# Redesigning a nanobody against a RelE toxin, one round at a time

The target is the addiction module toxin RelE from the Bacteroidota/Chlorobiota group, possibly one domain of it.

Target sequence: MAKRVIWSHQAHINRKEILQYWNERNKSNQYSRKLNELIKNAVIQISIFPKIGIPTDFEDVRCKTLKDYRIFYKEESDTISILSIWDCRKNPDEIKKIL

Starting nanobody, numbered sequentially from its first residue: QVQLQESGGGLVQAGGSLRLSCAASGSISDINYGGWYRQAPGKQRELLASIFNNGGTNYADSVKDRFTISRDNAKNTVYLQINSLKPEDTAVYYCNSHVVDDWGDLEEYWGQGTQVTVSS

Folding the sequences together gives this model.
């Protein structure tokens, strides 16, 4: 059974900024709609299989790769917290500032 | 609200086959995931197979050679073909679906279950 999913404020911002970036770059929402479906499907996978992501240096935080992005999440007793969606092309040290 | 109805269960001889159907109705435009589970008496419910709206599938090792999940988006139905049935496959089979809305909220829906009984 899937765990309950909670999105942090940061993760909501990350998703919106990612989708907006592609809409503006492509002058179309075709790719961003597809990417959003991939994000939704990844969140379902995490909710069913919380250990699917790779452990990180941050305690109890795992990440799952999706295209050029990593979804960082934390498993708790009955919930999954989506912490951030990180662009892999950015400097890794910056993730510490938003986790 | 999504409503799920399983069908296709019943009594079958060992070595036989069944096709289980999970028809979705209600607010179905955003269903991302379909899954099939089973539960035998006194045992934990186990995930057998799953399929995403992009066609991606996954199978439990115990059934991957005998079971096939598929979907028909026009009918909003997920199927589980269960072949080479054995008495140990006797269980109640449940379908479920997941929806993640544009705000990230996950909703999980379950059918009532369909009995599969395999006689030797």
């Amino acid at each position: 059974m899937a765990k309950r999913v909670i999105w942090s404020h940061q993760a909501h911002i990350n998703r919106k900024e990612i989708l907006q970036y592609w809409n503006e770059r492509n002058k179309s929402n075709q790719y961003s709609r597809k990417l959003n479906e991939l994000i939704k499907n990844a969140v379902i996978q995490i909710s069913i299989f919380p250990k699917i992501g790779i452990p990180t240096d941050f305690e109890d935080v795992r990440c799952k790769t999706l295209k050029d992005y990593r979804i960082f999440y934390k498993e708790e007793s009955d919930t999954i917290s989506i912490l951030s969606i990180w662009d892999c092309r950015k400097n890794p040290d910056e993730i510490k500032k938003i986790l | 609200q999504v409503q799920l109805q399983e069908s296709g269960g019943g009594l079958v001889q060992a070595g036989g086959s069944l096709r289980l159907s999970c028809a979705a109705s209600g607010s179905i435009s955003d269903i991302n995931y379909g899954g099939w589970y089973r539960q035998a008496p006194g045992k934990q419910r186990e995930l057998l197979a799953s399929i995403f709206n992009n066609g991606g599938t996954n199978y439990a090792d115990s059934v991957k050679d005998r079971f096939t999940i598929s979907r028909d988006n026009a009918k909003n139905t997920v199927y589980l073909q269960i072949n080479s049935l054995k008495p140990e496959d006797t269980a109640v089979y449940y379908c479920n679906s997941h929806v993640v809305d544009d705000w990230g909220d996950l909703e999980e829906y379950w059918g009532q279950g369909t009995q599969v009984t395999v006689s030797s």

The structures and the binding outcomes below are all computed; none was measured.

## 1. F52N and N58S

Q: Quick sanity check on F52N plus N58S, both in CDR2: predicted gain, loss, or wash?

A: Loss, and a large one by prediction, so the starting design stays the current lead. In the lead, F52 sits against the target's N41, I44 and Q45, while N58 only grazes F49. With both mutations, the model no longer places the binder with confidence. Swapping a greasy ring for a small polar side chain beside I44 may be costly, but the round can't separate the two changes.

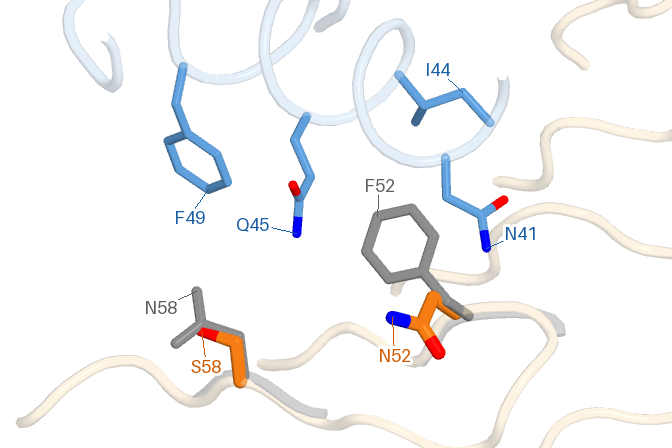
F52N and N58S near the target's N41, I44, Q45 and F49, with the old side chains gray, the new ones orange and the target's residues blue. Dashes in these pictures mark polar contacts in a single prediction; the description keeps to bonds found in a majority of the models.

## 2. N54H and L106V

Q: Is this binder predicted to bind worse after N54H in CDR2 and L106V in CDR3 than the current lead does?

A: No, it is predicted to bind about the same, and the lead stays put. H54 now rests against the target's E37, where N54 had only slight contact with L38 and N41. V106 keeps V5 but loses I44, and the binder's E108 drops its hydrogen bond to the backbone of A2. Perhaps the new histidine contact offsets what the shorter valine gives up.

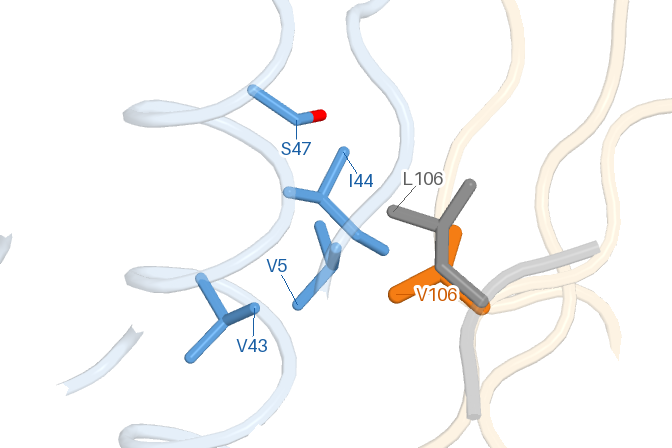
L106V near the target's V5, V43, I44 and S47.

## 3. W103F

Q: Does W103F, in CDR3, undermine what the current lead is predicted to do well against the target?

A: No, it keeps pace by prediction, though it doesn't replace the lead. W103 lies at the edge of the interface, lightly touching the target's H12 and R15. F103 gains a hydrogen bond to H12, but through its backbone rather than its ring. The contacts don't show why that extra bond brings no predicted benefit.

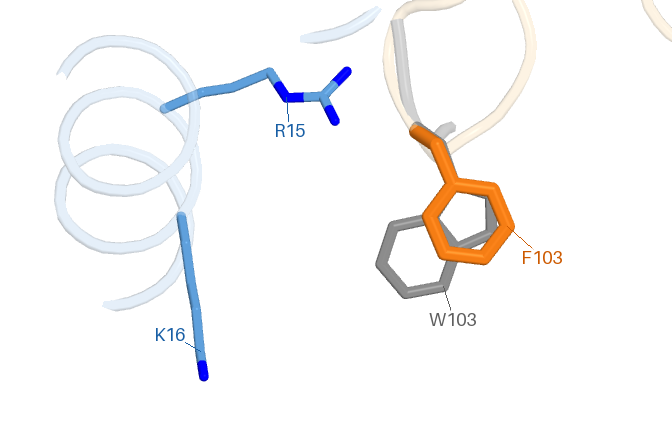
W103F near the target's R15 and K16.

## 4. N53L and D101S

Q: Does the variant with N53L in CDR2 and D101S in CDR3 weaken or strengthen the predicted association with the target?

A: It weakens it greatly, according to the prediction, and the lead is unchanged. N53 hydrogen-bonds to the target's E37 and N41, and D101 has light contact with R15 and K40. The variant has no reliable predicted placement. Leucine's side chain can't form hydrogen bonds, a likely handicap beside E37 and N41, but D101S also removes a negative charge near two basic residues, so the blame can't be assigned.

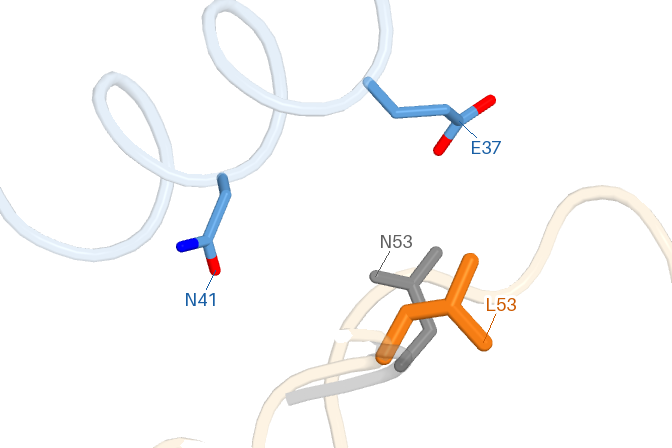
N53L near the target's E37 and N41.

## 5. Y33L

Q: Quick sanity check on Y33L, in CDR1: predicted gain, loss, or wash?

A: Loss, a plain one by prediction, and Y33 stays in the lead. Y33 lies against the target's I44 and I48. Leucine is greasy too, yet the model loses confidence in how the binder docks. Leucine is also smaller than tyrosine, so it may not fill the space beside those isoleucines.

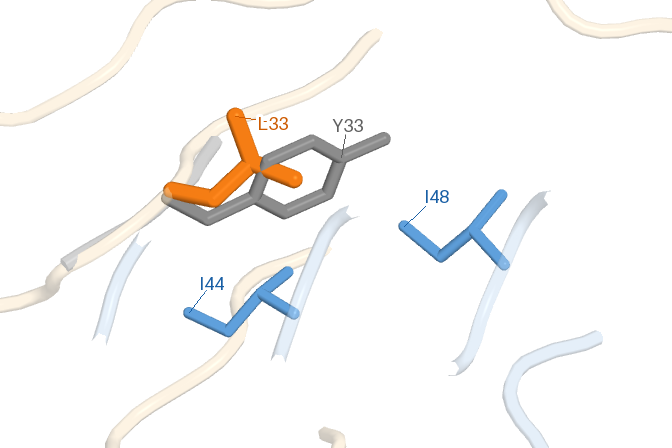
Y33L near the target's I44 and I48.

## 6. Y33I and F52Y

Q: Is this binder predicted to bind worse after Y33I in CDR1 and F52Y in CDR2 than the current lead does?

A: Yes, it is predicted to bind far worse, so neither mutation is kept. The lead's Y33 covers the target's I44 and I48, and its F52 meets N41, I44 and Q45. Neither replacement has a dependable modelled position. Isoleucine, like leucine, is smaller than tyrosine and may cover too little, though F52Y could be contributing as well.

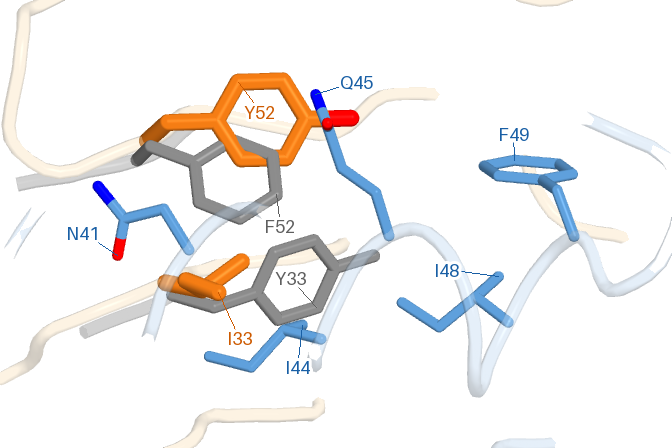
Y33I and F52Y near the target's N41, I44, Q45, I48 and F49.

## 7. G104M

Q: Does G104M, in CDR3, undermine what the current lead is predicted to do well against the target?

A: No, it builds on it: the prediction is plainly better, and G104M joins the lead. G104 offers only a backbone hydrogen bond to the target's W7. M104 gives that up, but its side chain reaches W7, H12, R15 and K40. A long, greasy side chain probably makes good use of surface that glycine leaves uncovered.

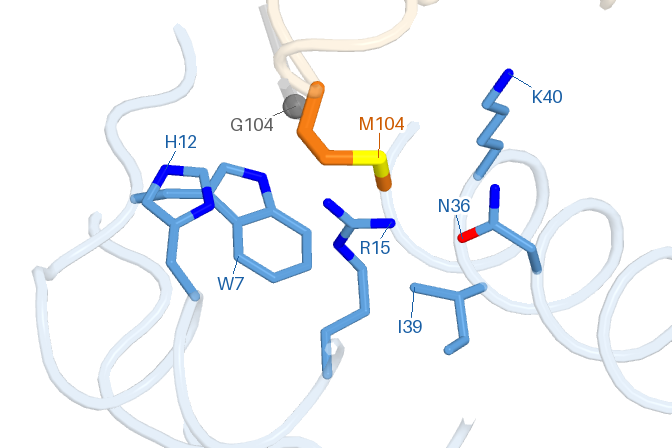
G104M near the target's W7, H12, R15, N36, I39 and K40.

## 8. Y33F, W103G and E107N

Q: Does the variant with Y33F in CDR1 and W103G and E107N in CDR3 weaken or strengthen the predicted association with the target?

A: It strengthens it plainly, by prediction, and all three mutations enter the lead. Yet the contacts hardly move. F33 still covers the target's I44 and I48, G103 still has only slight contact with H12, and position 107 has no steady contact before or after. The contacts therefore don't explain the improvement, and no single mutation can claim it.

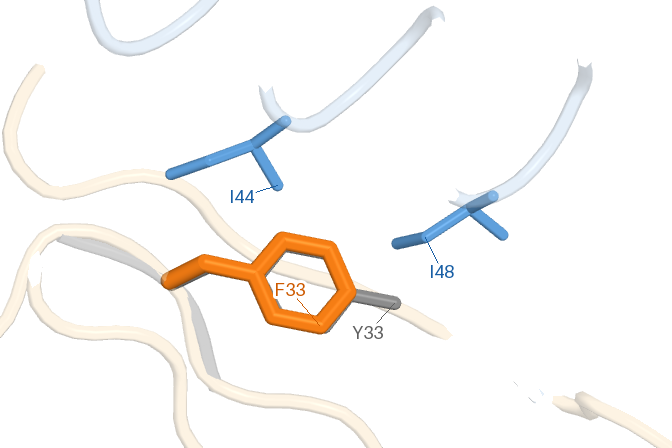
Y33F near the target's I44 and I48.

## 9. F33W

Q: Quick sanity check on F33W, in CDR1: predicted gain, loss, or wash?

A: Loss, and a large one by prediction, so F33 remains. In the lead, F33 nestles against the target's I44 and I48. Tryptophan is aromatic and greasy as well, but the model can't dock this variant convincingly. The likeliest reason is size: the larger ring system may not fit where phenylalanine does.

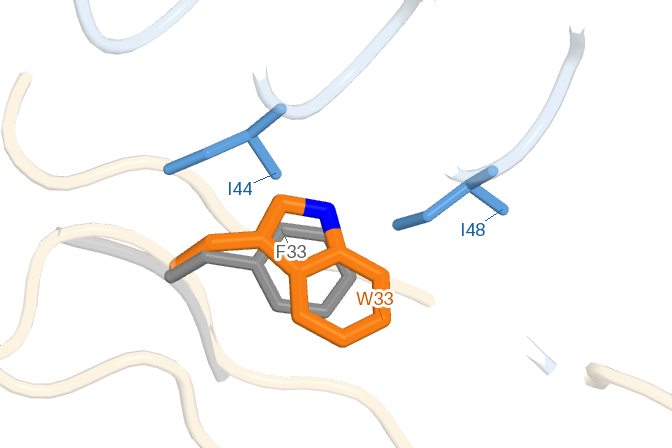
F33W near the target's I44 and I48.

## 10. F33N and G103Q

Q: Is this binder predicted to bind worse after F33N in CDR1 and G103Q in CDR3 than the current lead does?

A: Yes, it is predicted to bind far worse, and the lead keeps F33 and G103. F33 touches the target's I44 and I48, whereas G103 has only a faint contact with H12. The variant's docking is not modelled with confidence. A polar asparagine is a poor match for two isoleucines, which may be the main problem, but G103Q came along too.

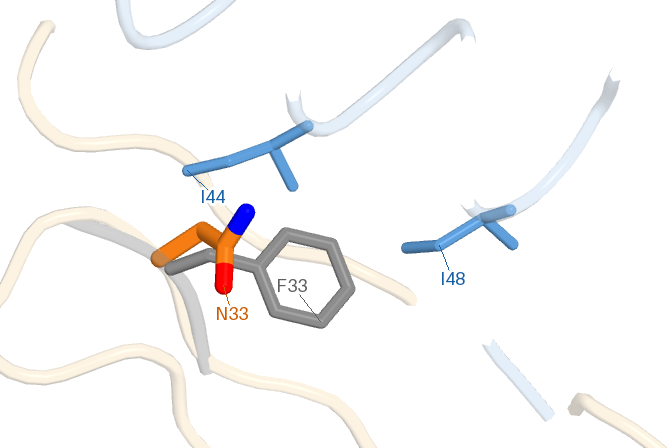
F33N near the target's I44 and I48.

## 11. F33M and G103V

Q: Does the pairing of F33M in CDR1 with G103V in CDR3 undermine what the current lead is predicted to do well against the target?

A: No, it keeps pace by prediction, but the lead is not replaced. M33 holds the same two target residues as F33, I44 and I48, and V103 touches H12 as lightly as G103 does. Methionine is greasy and long, which probably lets it stand in for the ring.

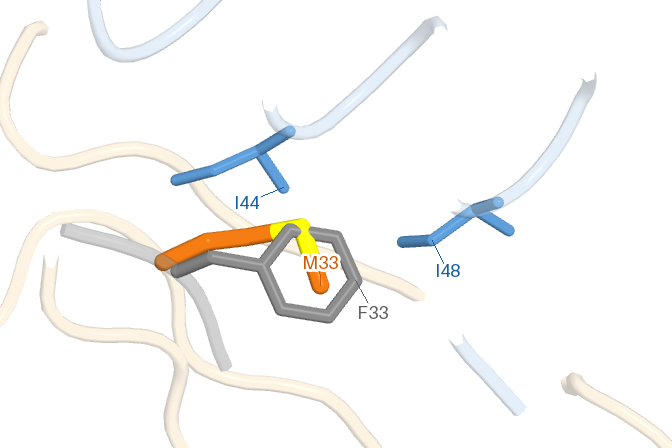
F33M near the target's I44 and I48.

## 12. M104D

Q: Does the M104D variant, changed in CDR3, weaken or strengthen the predicted association with the target?

A: It weakens it greatly, by prediction, so M104 stays. D104 forms a salt bridge with the target's R15 but loses M104's contacts with W7, H12 and K40. Elsewhere on the binder, V100 loses its backbone hydrogen bond to K40, and E108 loses its bond to the backbone of A2. One new charge pair apparently doesn't repay the lost coverage.

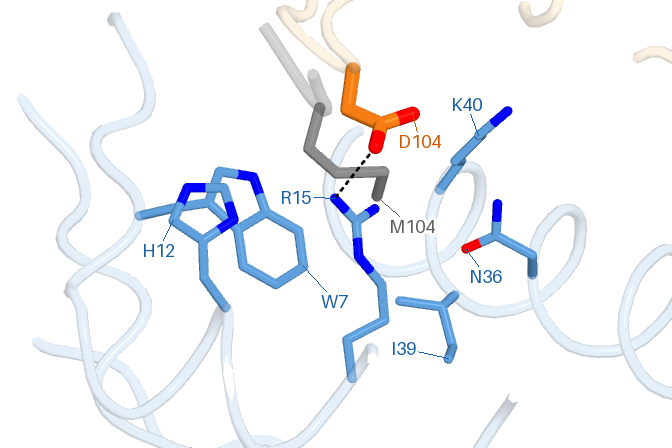
M104D near the target's W7, H12, R15, N36, I39 and K40.

## 13. N32S and F52M

Q: Quick sanity check on N32S in CDR1 with F52M in CDR2: predicted gain, loss, or wash?

A: Loss, again a large one by prediction, and the lead is unchanged. N32 hydrogen-bonds to the target's E37 and rests on I44, while F52 meets N41, I44 and Q45. The variant has no trustworthy predicted pose. Serine is polar but shorter than asparagine, so it may not reach E37; F52M may be just as much to blame.

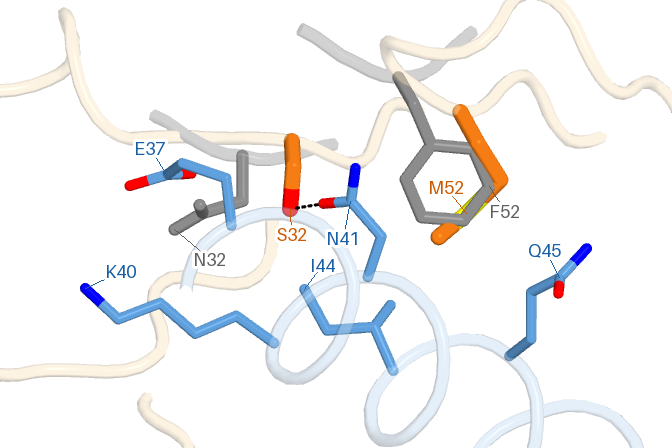
N32S and F52M near the target's E37, K40, N41, I44 and Q45.

## 14. G103L

Q: Is this binder predicted to bind worse after G103L, in CDR3, than the current lead does?

A: No, it is predicted to bind about the same, so G103 stays. Like the glycine, L103 makes only slight contact with the target's H12. A larger greasy side chain probably has little to gain where it finds so little of the target to touch.

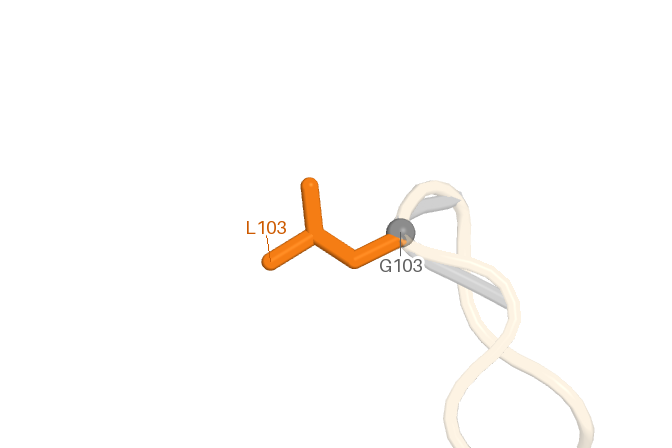
G103L, with no target residue close enough to be drawn.

## 15. G34N and H98L

Q: Does the combination of G34N in CDR1 and H98L in CDR3 undermine what the current lead is predicted to do well against the target?

A: No, it builds on it: the prediction is far better, and both mutations join the lead. H98 touches the target's I44, while L98 reaches A2, I44 and I48. The binder's Y37 also gains contact with M1 and a hydrogen bond to its backbone, though L47 lets go of F49. Greasy leucine probably suits this patch better than histidine, but N34, which has no steady target contact, may help indirectly.

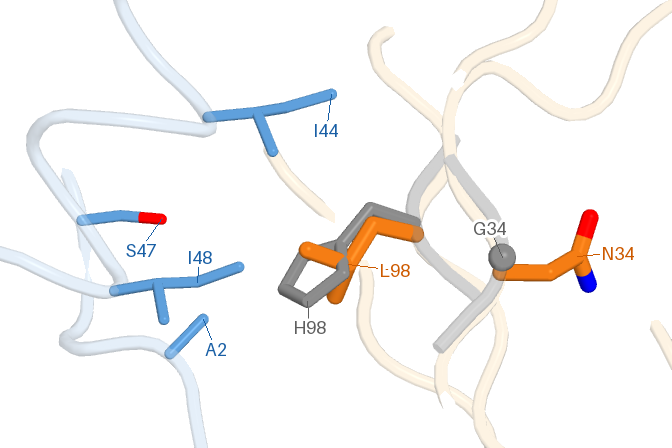
G34N and H98L near the target's A2, I44, S47 and I48.

## 16. F33G

Q: Does the F33G variant, changed in CDR1, weaken or strengthen the predicted association with the target?

A: It weakens it greatly, by prediction, and F33 stays. G33 has no steady target contact, so the hold on I44 and I48 from this position is gone. Other binder residues shift: L47 and N58 now meet F49, and F52 gains I48 but loses N41. N53 loses its hydrogen bond to E37, and L98 loses A2. Glycine has no side chain to cover the isoleucines, and the new contacts seemingly don't compensate.

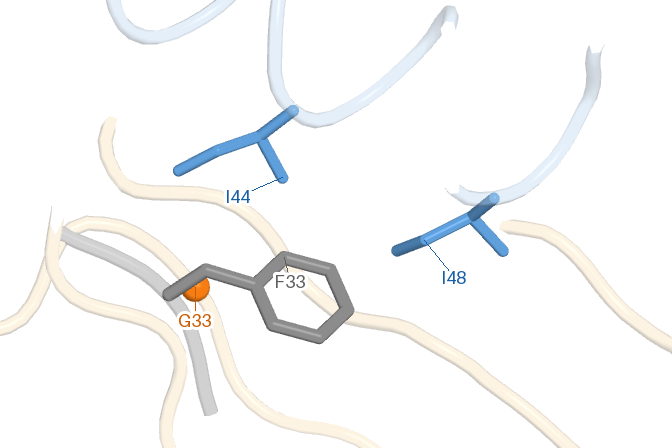
F33G near the target's I44 and I48.

## The final design

The best design overall is the lead from round 15, predicted to bind far better than the start. It carries Y33F, G34N, H98L, W103G, G104M and E107N.

Final nanobody sequence: QVQLQESGGGLVQAGGSLRLSCAASGSISDINFNGWYRQAPGKQRELLASIFNNGGTNYADSVKDRFTISRDNAKNTVYLQINSLKPEDTAVYYCNSLVVDDGMDLNEYWGQGTQVTVSS

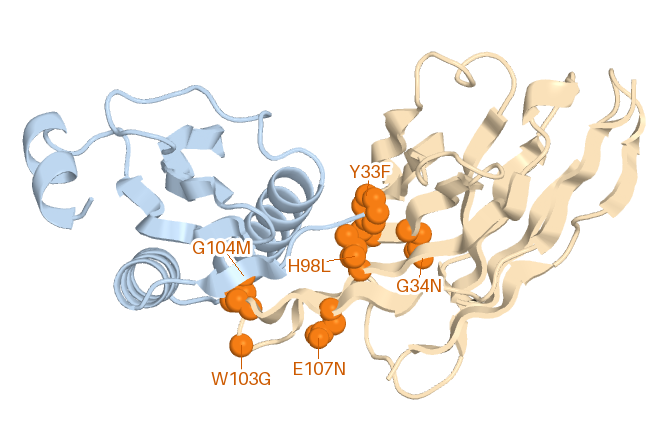
The whole final complex, with the target pale blue, the binder pale orange and the side chains that differ from the start shown as orange spheres.

## What this target wants from a binder

The predictions favor a greasy core over the target's I44 and I48, built from the binder's F33, F52, L98 and L106. Position 33 is the most thoroughly tested: phenylalanine works, and methionine held level alongside G103V. Smaller, polar or bulkier replacements fared worse, some of them in combinations. At position 98, leucine looks better than histidine, though it arrived with G34N. F52 is worth keeping, but each of its replacements was tried with another mutation.

Around that core, the predictions favor polar side chains at N32 and N53, facing the target's E37 and N41; the evidence against replacing them also comes from paired mutations. An acid near E37 is best avoided, and the binder's D30 already sits close to it. At position 104, a long, greasy methionine is favored across W7, H12, R15 and K40, over both glycine and aspartate. Position 103 matters less: several greasy residues there did about as well as one another.